# Minibinder variants against a glycosyltransferase family 8 protein

The target is a glycosyltransferase family 8 protein from Escherichia coli.

Target sequence: VIKLYHIDSEPLKALPQSNIWPVSIYYRLLSFDYFSARLDSLLYLDADIVCKGSLNELIALEFKDEYGAVVIDVDAMQSKSAERLCNEDFNGSYFNSGVMYINLREWLQQRLTEKFFDLLSDESIIKKLKYPDQDILKLMFLHHAKILPRKYNCIYTIKSEFEEKNSEYYTQFINDETVFIHYTG

Starting binder: MSEELEERIERLERLAASVASEDSDVELEVISLDDPDGDSVSLLVTVTLGGRRLPVLINDSAS

Modelled complex:
């Protein structure tokens, strides 16, 4: 059975908007907010992911007071993101938001929707953002997330596959244990 | 416009099918943002494995 749910965009009219930040960047946030009233947890996936492995271990994951579980982004993102966001704790902890297992019970209890919008109201933070929705989520989740193994977000780009020296690096992570392949770009 | 939306939904359905294993019960819900440009579409698939439920939200955002 397919049921259509329509998320109301009216609350978004009070939010900061700009020529470079269309309303759609808030969609993931509104989805987490909407489902926090209905579900205890949610596995979020970008549509450019392929699932080839089992979710048995992931479905058994239990949260304490973490906001969620994420996979660390590639090494190239670590020091540059820490420098850009002026927080060295991101070096080694900057995650890829294409796969996020969200603790919606904690999202609701800690009022994370409101905290997200509070960060959007801070001009000193907004000036640092390169990927607005991802960067704010990463700021909120710093020190509050479980780290999942690489097999749950194997980041792979078509451009690096055509450049011989990078493609062999990424293919070593695609094997019988791989669960999610995230095809970027 | 309608063809692009159909292609986006098909992509979401393929990922949803790959998440659903042979031993899982699957529930599908389509979720959209009330945006005149229709830039974000999501599919919720709830997978049940060994008596545990895993809601999976698959999102396709035009950026």
């Amino acid at each position: 059975v397919i049921k259509l749910y329509h998320i109301d965009s009216e609350p978004l009219k009070a939010l900061p908007q700009s020529n470079i930040w269309p309303v759609s960047i808030y969609y993931r946030l509104l989805s987490f907010d909407y489902f926090s009233a209905r579900l205890d947890s949610l596995l979020y996936l970008d549509a450019d992911i392929v699932c080839k492995g089992s979710l048995n271990e992931l479905i058994a994951l239990e949260f304490k007071d973490e906001y969620g579980a994420v996979v660390i982004d590639v090494d190239a993102m670590q020091s540059k993101s820490a420098e850009r966001l002026c927080n060295e704790d991101f070096n080694g902890s900057y995650f890829n938001s294409g796969v996020m297992y969200i603790n919606l019970r904690e999202w609701l209890q800690q009022r994370l929707t409101e905290k997200f919008f509070d960060l959007l109201s801070d001009e000193s933070i907004i000036k640092k953002l390169k990927y607005p929705d991802q960067d704010i989520l990463k700021l909120m989740f710093l020190h509050h997330a479980k780290i999942l193994p690489r097999k749950y977000n194997c980041i792979y780009t078509i451009k690096s596959e055509f450049e011989e020296k990078n493609s062999e690096y990424y293919t070593q992570f695609i094997n019988d244990e791989t669960v999610f392949i995230h095809y970027t770009g | 416009m309608s063809e692009e939306l159909e292609e986006r939904i098909e992509r979401l359905e393929r990922l949803a099918a790959s998440v659903a294993s042979e031993d899982s019960d699957v529930e599908l819900e389509v979720i959209s943002l009330d945006d005149p440009d229709g830039d974000s579409v999501s599919l919720l698939v709830t997978v049940t494995l060994g008596g545990r439920r895993l809601p999976v939200l698959i999102n396709d955002s035009a950026s």

All structures and binding effects here are computed predictions, not measurements.

(1) I31M+V56F is made on the starting binder, the first baseline. I31 lies against target Y5, I7 and F35, and V56 against target L43 and L45. The variant is predicted to weaken binding. M31 additionally reaches target Y34 and F56 gains no partner, while binder S32 loses its hydrogen bond to target H6. Extra bulk may fit poorly at one or both strand positions.

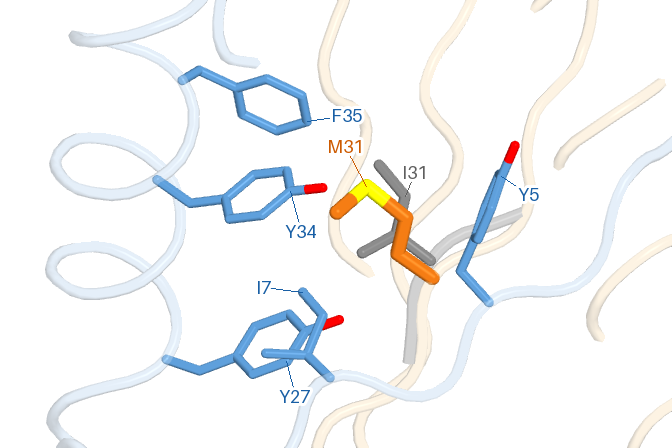
I31M beside target Y5, I7, Y34 and F35, with the old side chain gray, the new one orange and target residues blue. The close-ups each come from a single predicted structure, whose polar contacts are dashed; some don't hold up in repeat predictions, and the text doesn't count them.

(2) V41L+V56L lengthens two strand valines: V41 grazes target Y27, and V56 meets target L43 and L45. Predicted binding weakens. L41 makes no lasting contact and L56 loses target L45. Both replacements at position 56 remove a β-branched residue well suited to strands, a possible cost that neither variant isolates.

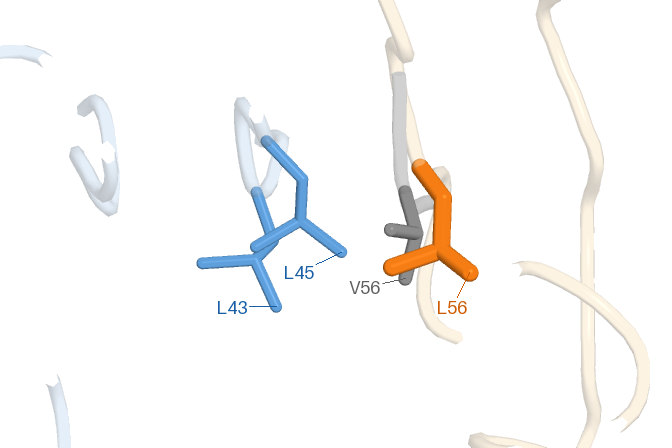
V56L beside target L43 and L45.

(3) L12F+A62H alters helical L12, which skims target A47, and loop residue A62, which has no stable partner. The pair is predicted to weaken binding. F12 rests on target A47 and H62 brushes target S24 and I25, but backbone hydrogen bonds from binder I31 and D34 to the target disappear, probably outweighing those gains.

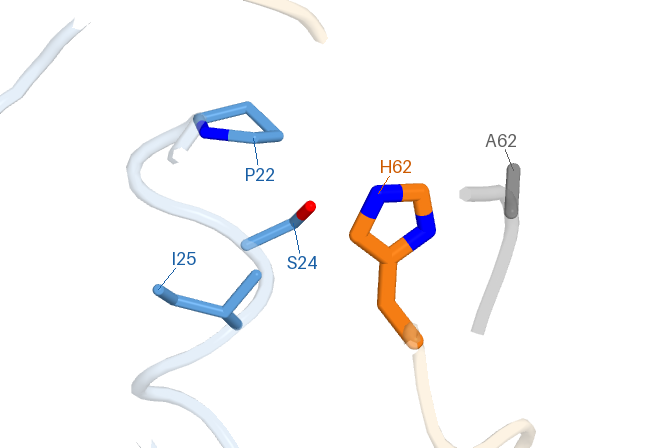
A62H near target P22, S24 and I25, with the old binder overlaid on the new pose.

(4) D23N+I31V changes a loop aspartate with no persistent contact and the isoleucine against target Y5, I7 and F35. The variant is predicted to strengthen binding and becomes the baseline. N23 hydrogen-bonds to the backbone of target G53 and L55, while V31 keeps the same packing partners. Unlike a carboxylate, an amide can donate hydrogen bonds, which may explain the gain, although valine could also contribute.

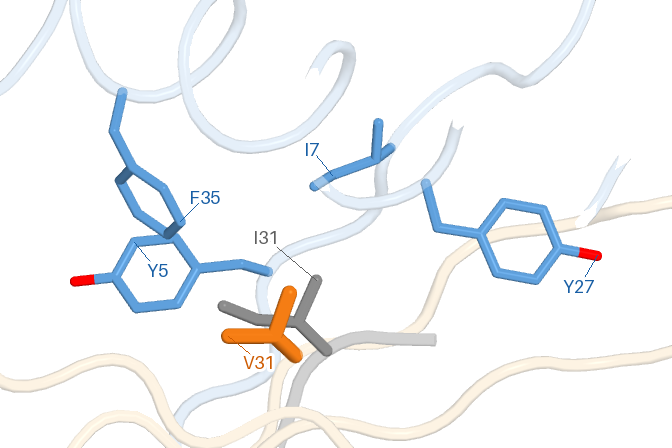
I31V among target Y5, I7, Y27 and F35.

(5) S18L+E29Y replaces helical S18, hydrogen-bonded to the backbone of target C51, and strand residue E29, which touches target K3 and hydrogen-bonds to target Y5. Weaker binding is predicted. L18 meets target V50, and Y29 only skims target K3. The larger side chains apparently fail to repay the lost hydrogen bonds.

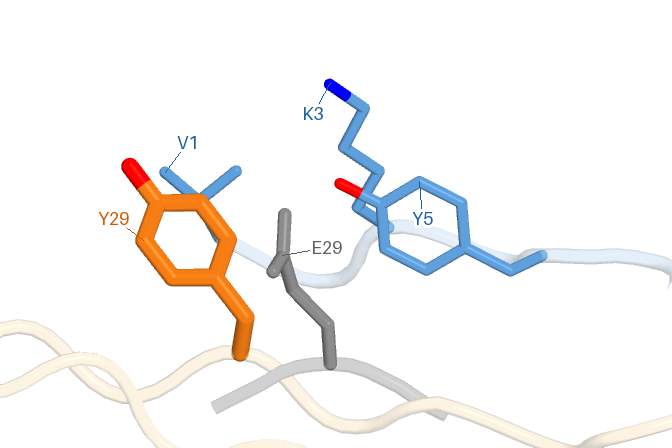
E29Y near target V1, K3 and Y5.

(6) S18V+S32L changes the serine bonded to target C51 and the strand serine whose backbone pairs with target Y5 and I7. These edits are predicted to weaken binding. L32 keeps the pairing and adds target L4, but V18 loses the hydrogen bond, and binder L15 leaves target L45, I49 and V50. Together with variant 5, this suggests that the S18 hydroxyl helps seat the helix.

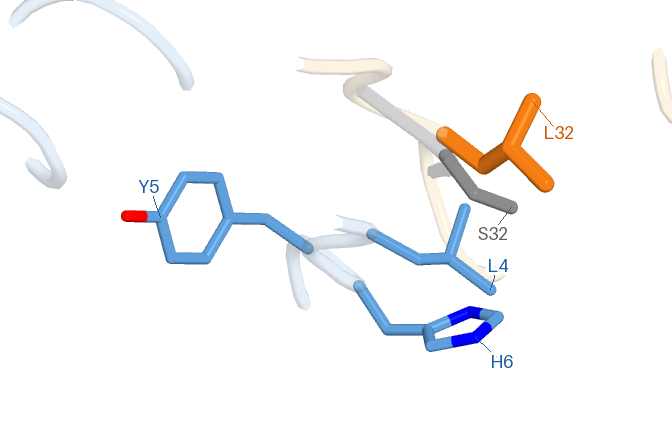
S32L beside target L4, Y5 and H6.

(7) E29M+P55R replaces the glutamate bonded to target Y5 and a strand proline resting on target L39. Modelled binding weakens. Both new residues keep the old packing partners, but M29 lacks the hydrogen bond. That loss, or giving up proline's rigidity, may be responsible.

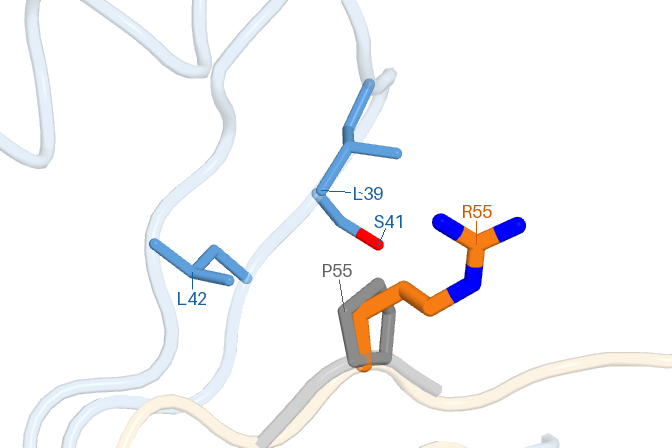
P55R near target L39, S41 and L42.

(8) N23M+D60F exchanges the asparagine bonded to target G53 and L55 and a strand aspartate lying on target A47. The variant is predicted to weaken binding greatly. M23 touches target L55 without hydrogen bonding, and F60 scarcely reaches target A47. Losing the loop's polar anchor is a plausible cause, though the effect of D60F cannot be separated.

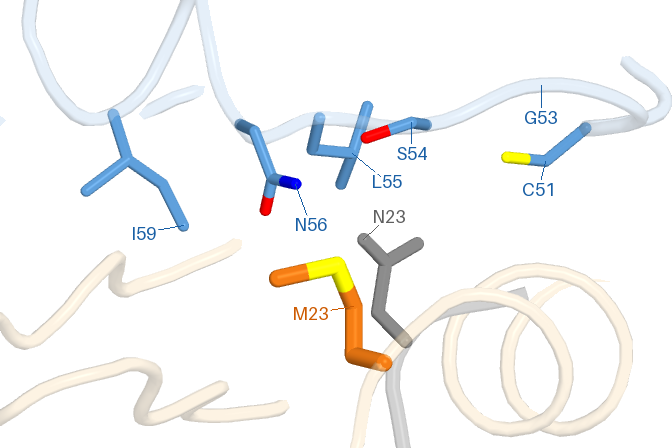
N23M beside target G53, S54 and L55.

(9) R52G+L54H alters the last strand, where R52 touches target I59 and forms a salt bridge with target E62, and L54 nestles among target L43, L55, I59 and Y101. The prediction is weaker binding. G52 has no stable contact, and H54 retains only target I59. Histidine probably suits this hydrophobic patch poorly, while glycine removes the charge pair and may loosen the strand.

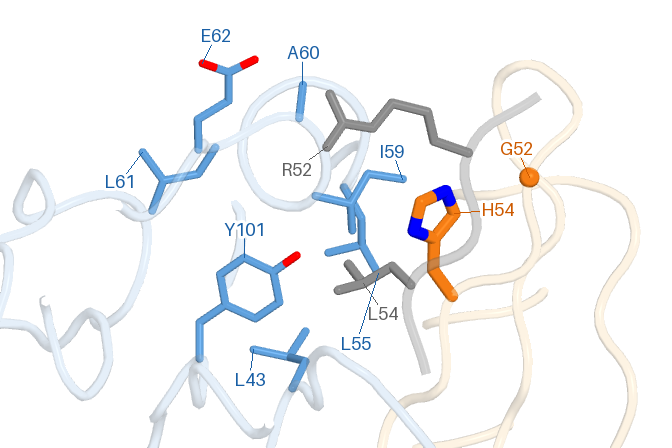
R52G+L54H with target L43, L55, I59, E62 and Y101.

(10) V19D+R52K changes the helical valine on target C51 and the arginine paired with target E62. Predicted binding weakens sharply. D19 merely brushes target L55 and N56, K52 loses the salt bridge despite its charge, and binder L15 leaves target L45 and A47. A carboxylate on the helix's packing face may displace it.

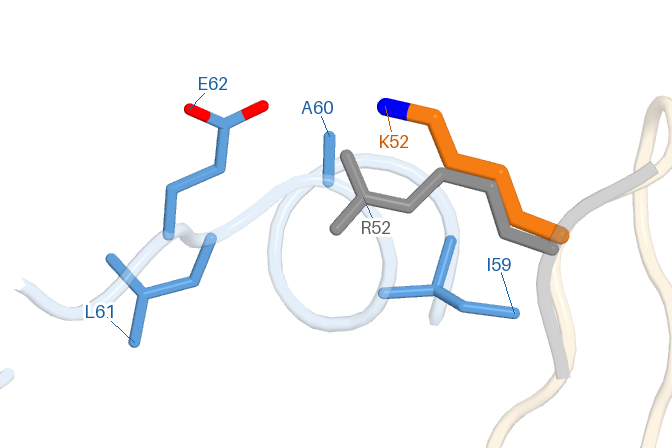
R52K near target I59, A60 and E62.

(11) V47Y+L49F places aromatic rings on the third strand, where V47 skims target L55 and I59, and L49 lies against target L55, N56 and I59. This is predicted to weaken binding. Y47 finds no steady partner and F49 keeps only target I59, suggesting that at least one ring fits poorly.

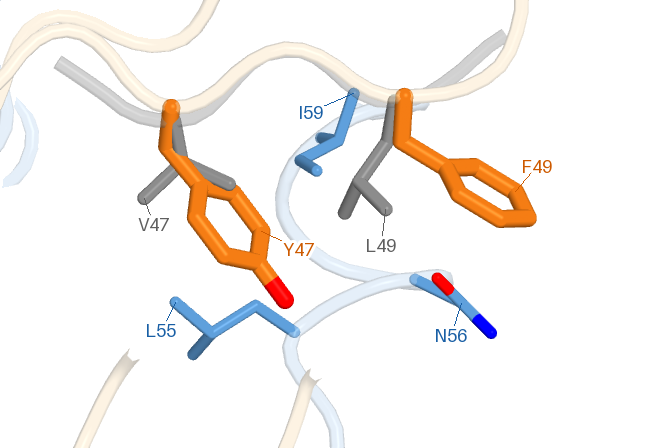
V47Y+L49F beside target L55, N56 and I59.

(12) L15V+E22Q edits the helix, where L15 covers target L45, A47, I49 and V50, and E22 lies along target C51, K52 and G53. Predicted binding is essentially unchanged, and the baseline stays. Q22 keeps those partners, whereas V15 retains only target A47. The contacts do not explain why the lost packing costs so little.

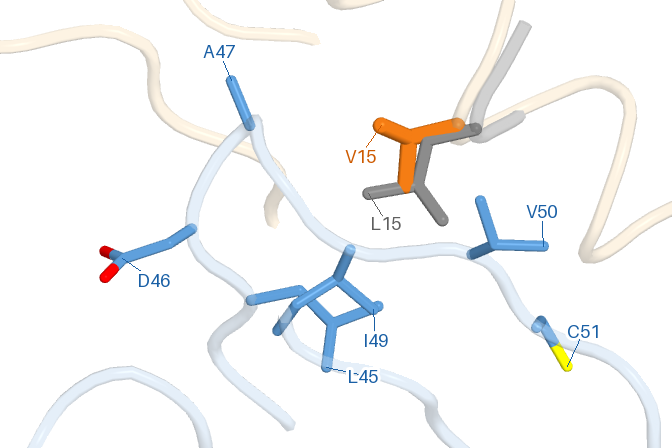
L15V with target L45, A47, I49 and V50.

(13) S40N+N59H changes two strand residues: S40 rests on target Y27, and N59 touches target Y44 while its backbone pairs with target L45 and A47. The edits are predicted to strengthen binding, and both join the baseline. N40 only grazes target S24 and Y27, but H59 keeps the pairing and contacts both tyrosines. Its ring may suit these aromatic neighbours, although neither edit is tested alone.

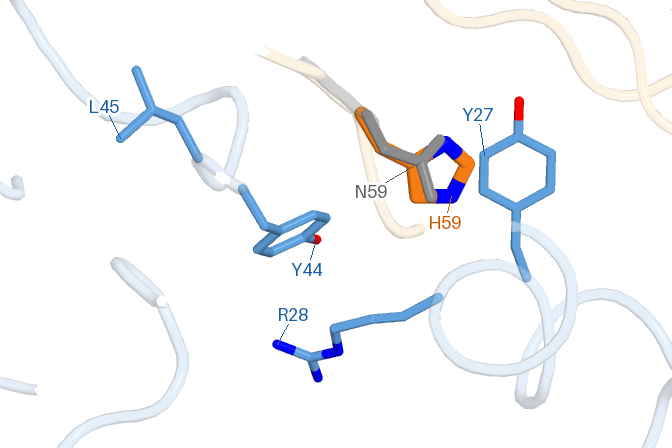
N59H beside target Y27, R28, Y44 and L45.

(14) V19I+S32D alters the valine on target C51 and the serine that pairs with the target's backbone and hydrogen-bonds to target H6. Stronger binding is predicted, making this variant the baseline. I19 stays on target C51, D32 keeps its bonds and adds packing against target H6, and binder R11 and L12 now meet target A47. A better-seated helix or a favorable carboxylate–histidine pairing could account for the gain.

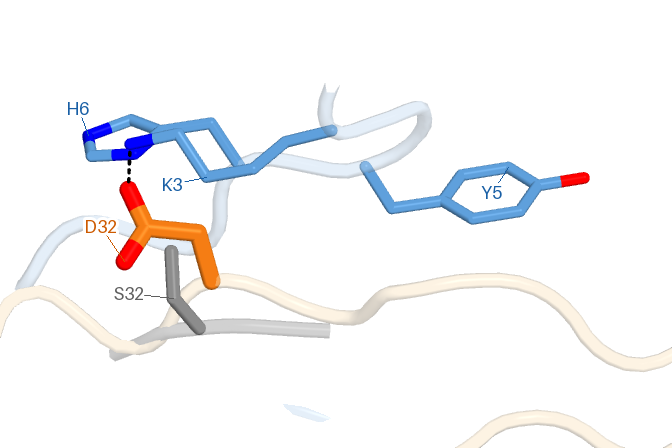
S32D near target K3, Y5 and H6.

(15) E22Q+V30S changes the glutamate along target C51, K52 and G53 and a loop valine whose backbone bonds to target Y5. Predicted binding stays about level, so neither edit is kept. Q22 preserves its contacts, and S30 adds a backbone bond to target K3. As in variant 12, the charge at binder position 22 appears dispensable.

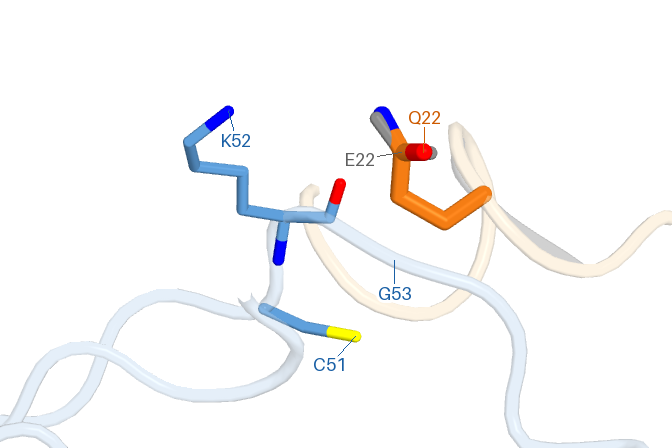
E22Q beside target C51, K52 and G53.

The best design is variant 14, which carries V19I+D23N+I31V+S32D+S40N+N59H. It has a confidently modelled interface and is predicted to bind much more strongly than the starting binder.

Final binder: MSEELEERIERLERLAASIASENSDVELEVVDLDDPDGDNVSLLVTVTLGGRRLPVLIHDSAS

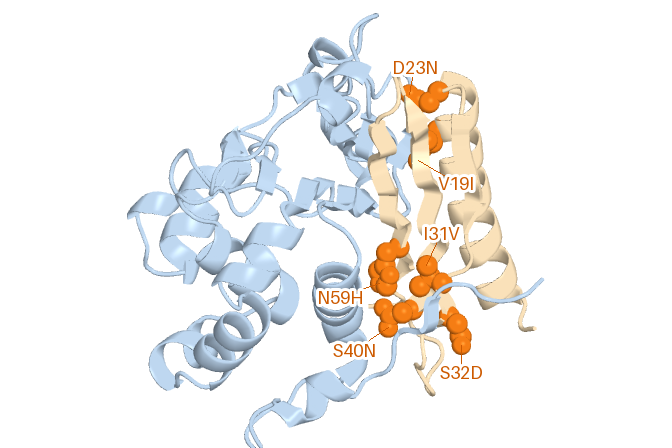
The final complex, with the target pale blue, the binder pale orange and side chains that differ from the start as orange spheres.

Against this target, the predictions favor backbone pairing along two stretches: binder positions 30, 32 and 34 with target Y5 and I7, and positions 55, 57 and 59 with target L43, L45 and A47. Around these, they favor aliphatic side chains at binder positions 19, 31, 49, 54 and 56, with L54 in the patch formed by target L43, L55, I59 and Y101.

The preferred polar residues are binder S18 and N23 for the target backbone at C51 and L55, binder D32 beside target H6, and binder H59 against target Y44, together with binder N40. The predictions also favor keeping binder E29, P55 and R52. They disfavor hydrophobic replacements at binder positions 18, 23 and 29, aspartate at 19, histidine at 54, and aromatic bulk at 47, 49 and 56. Because every variant pairs two edits, each single-position preference remains an inference.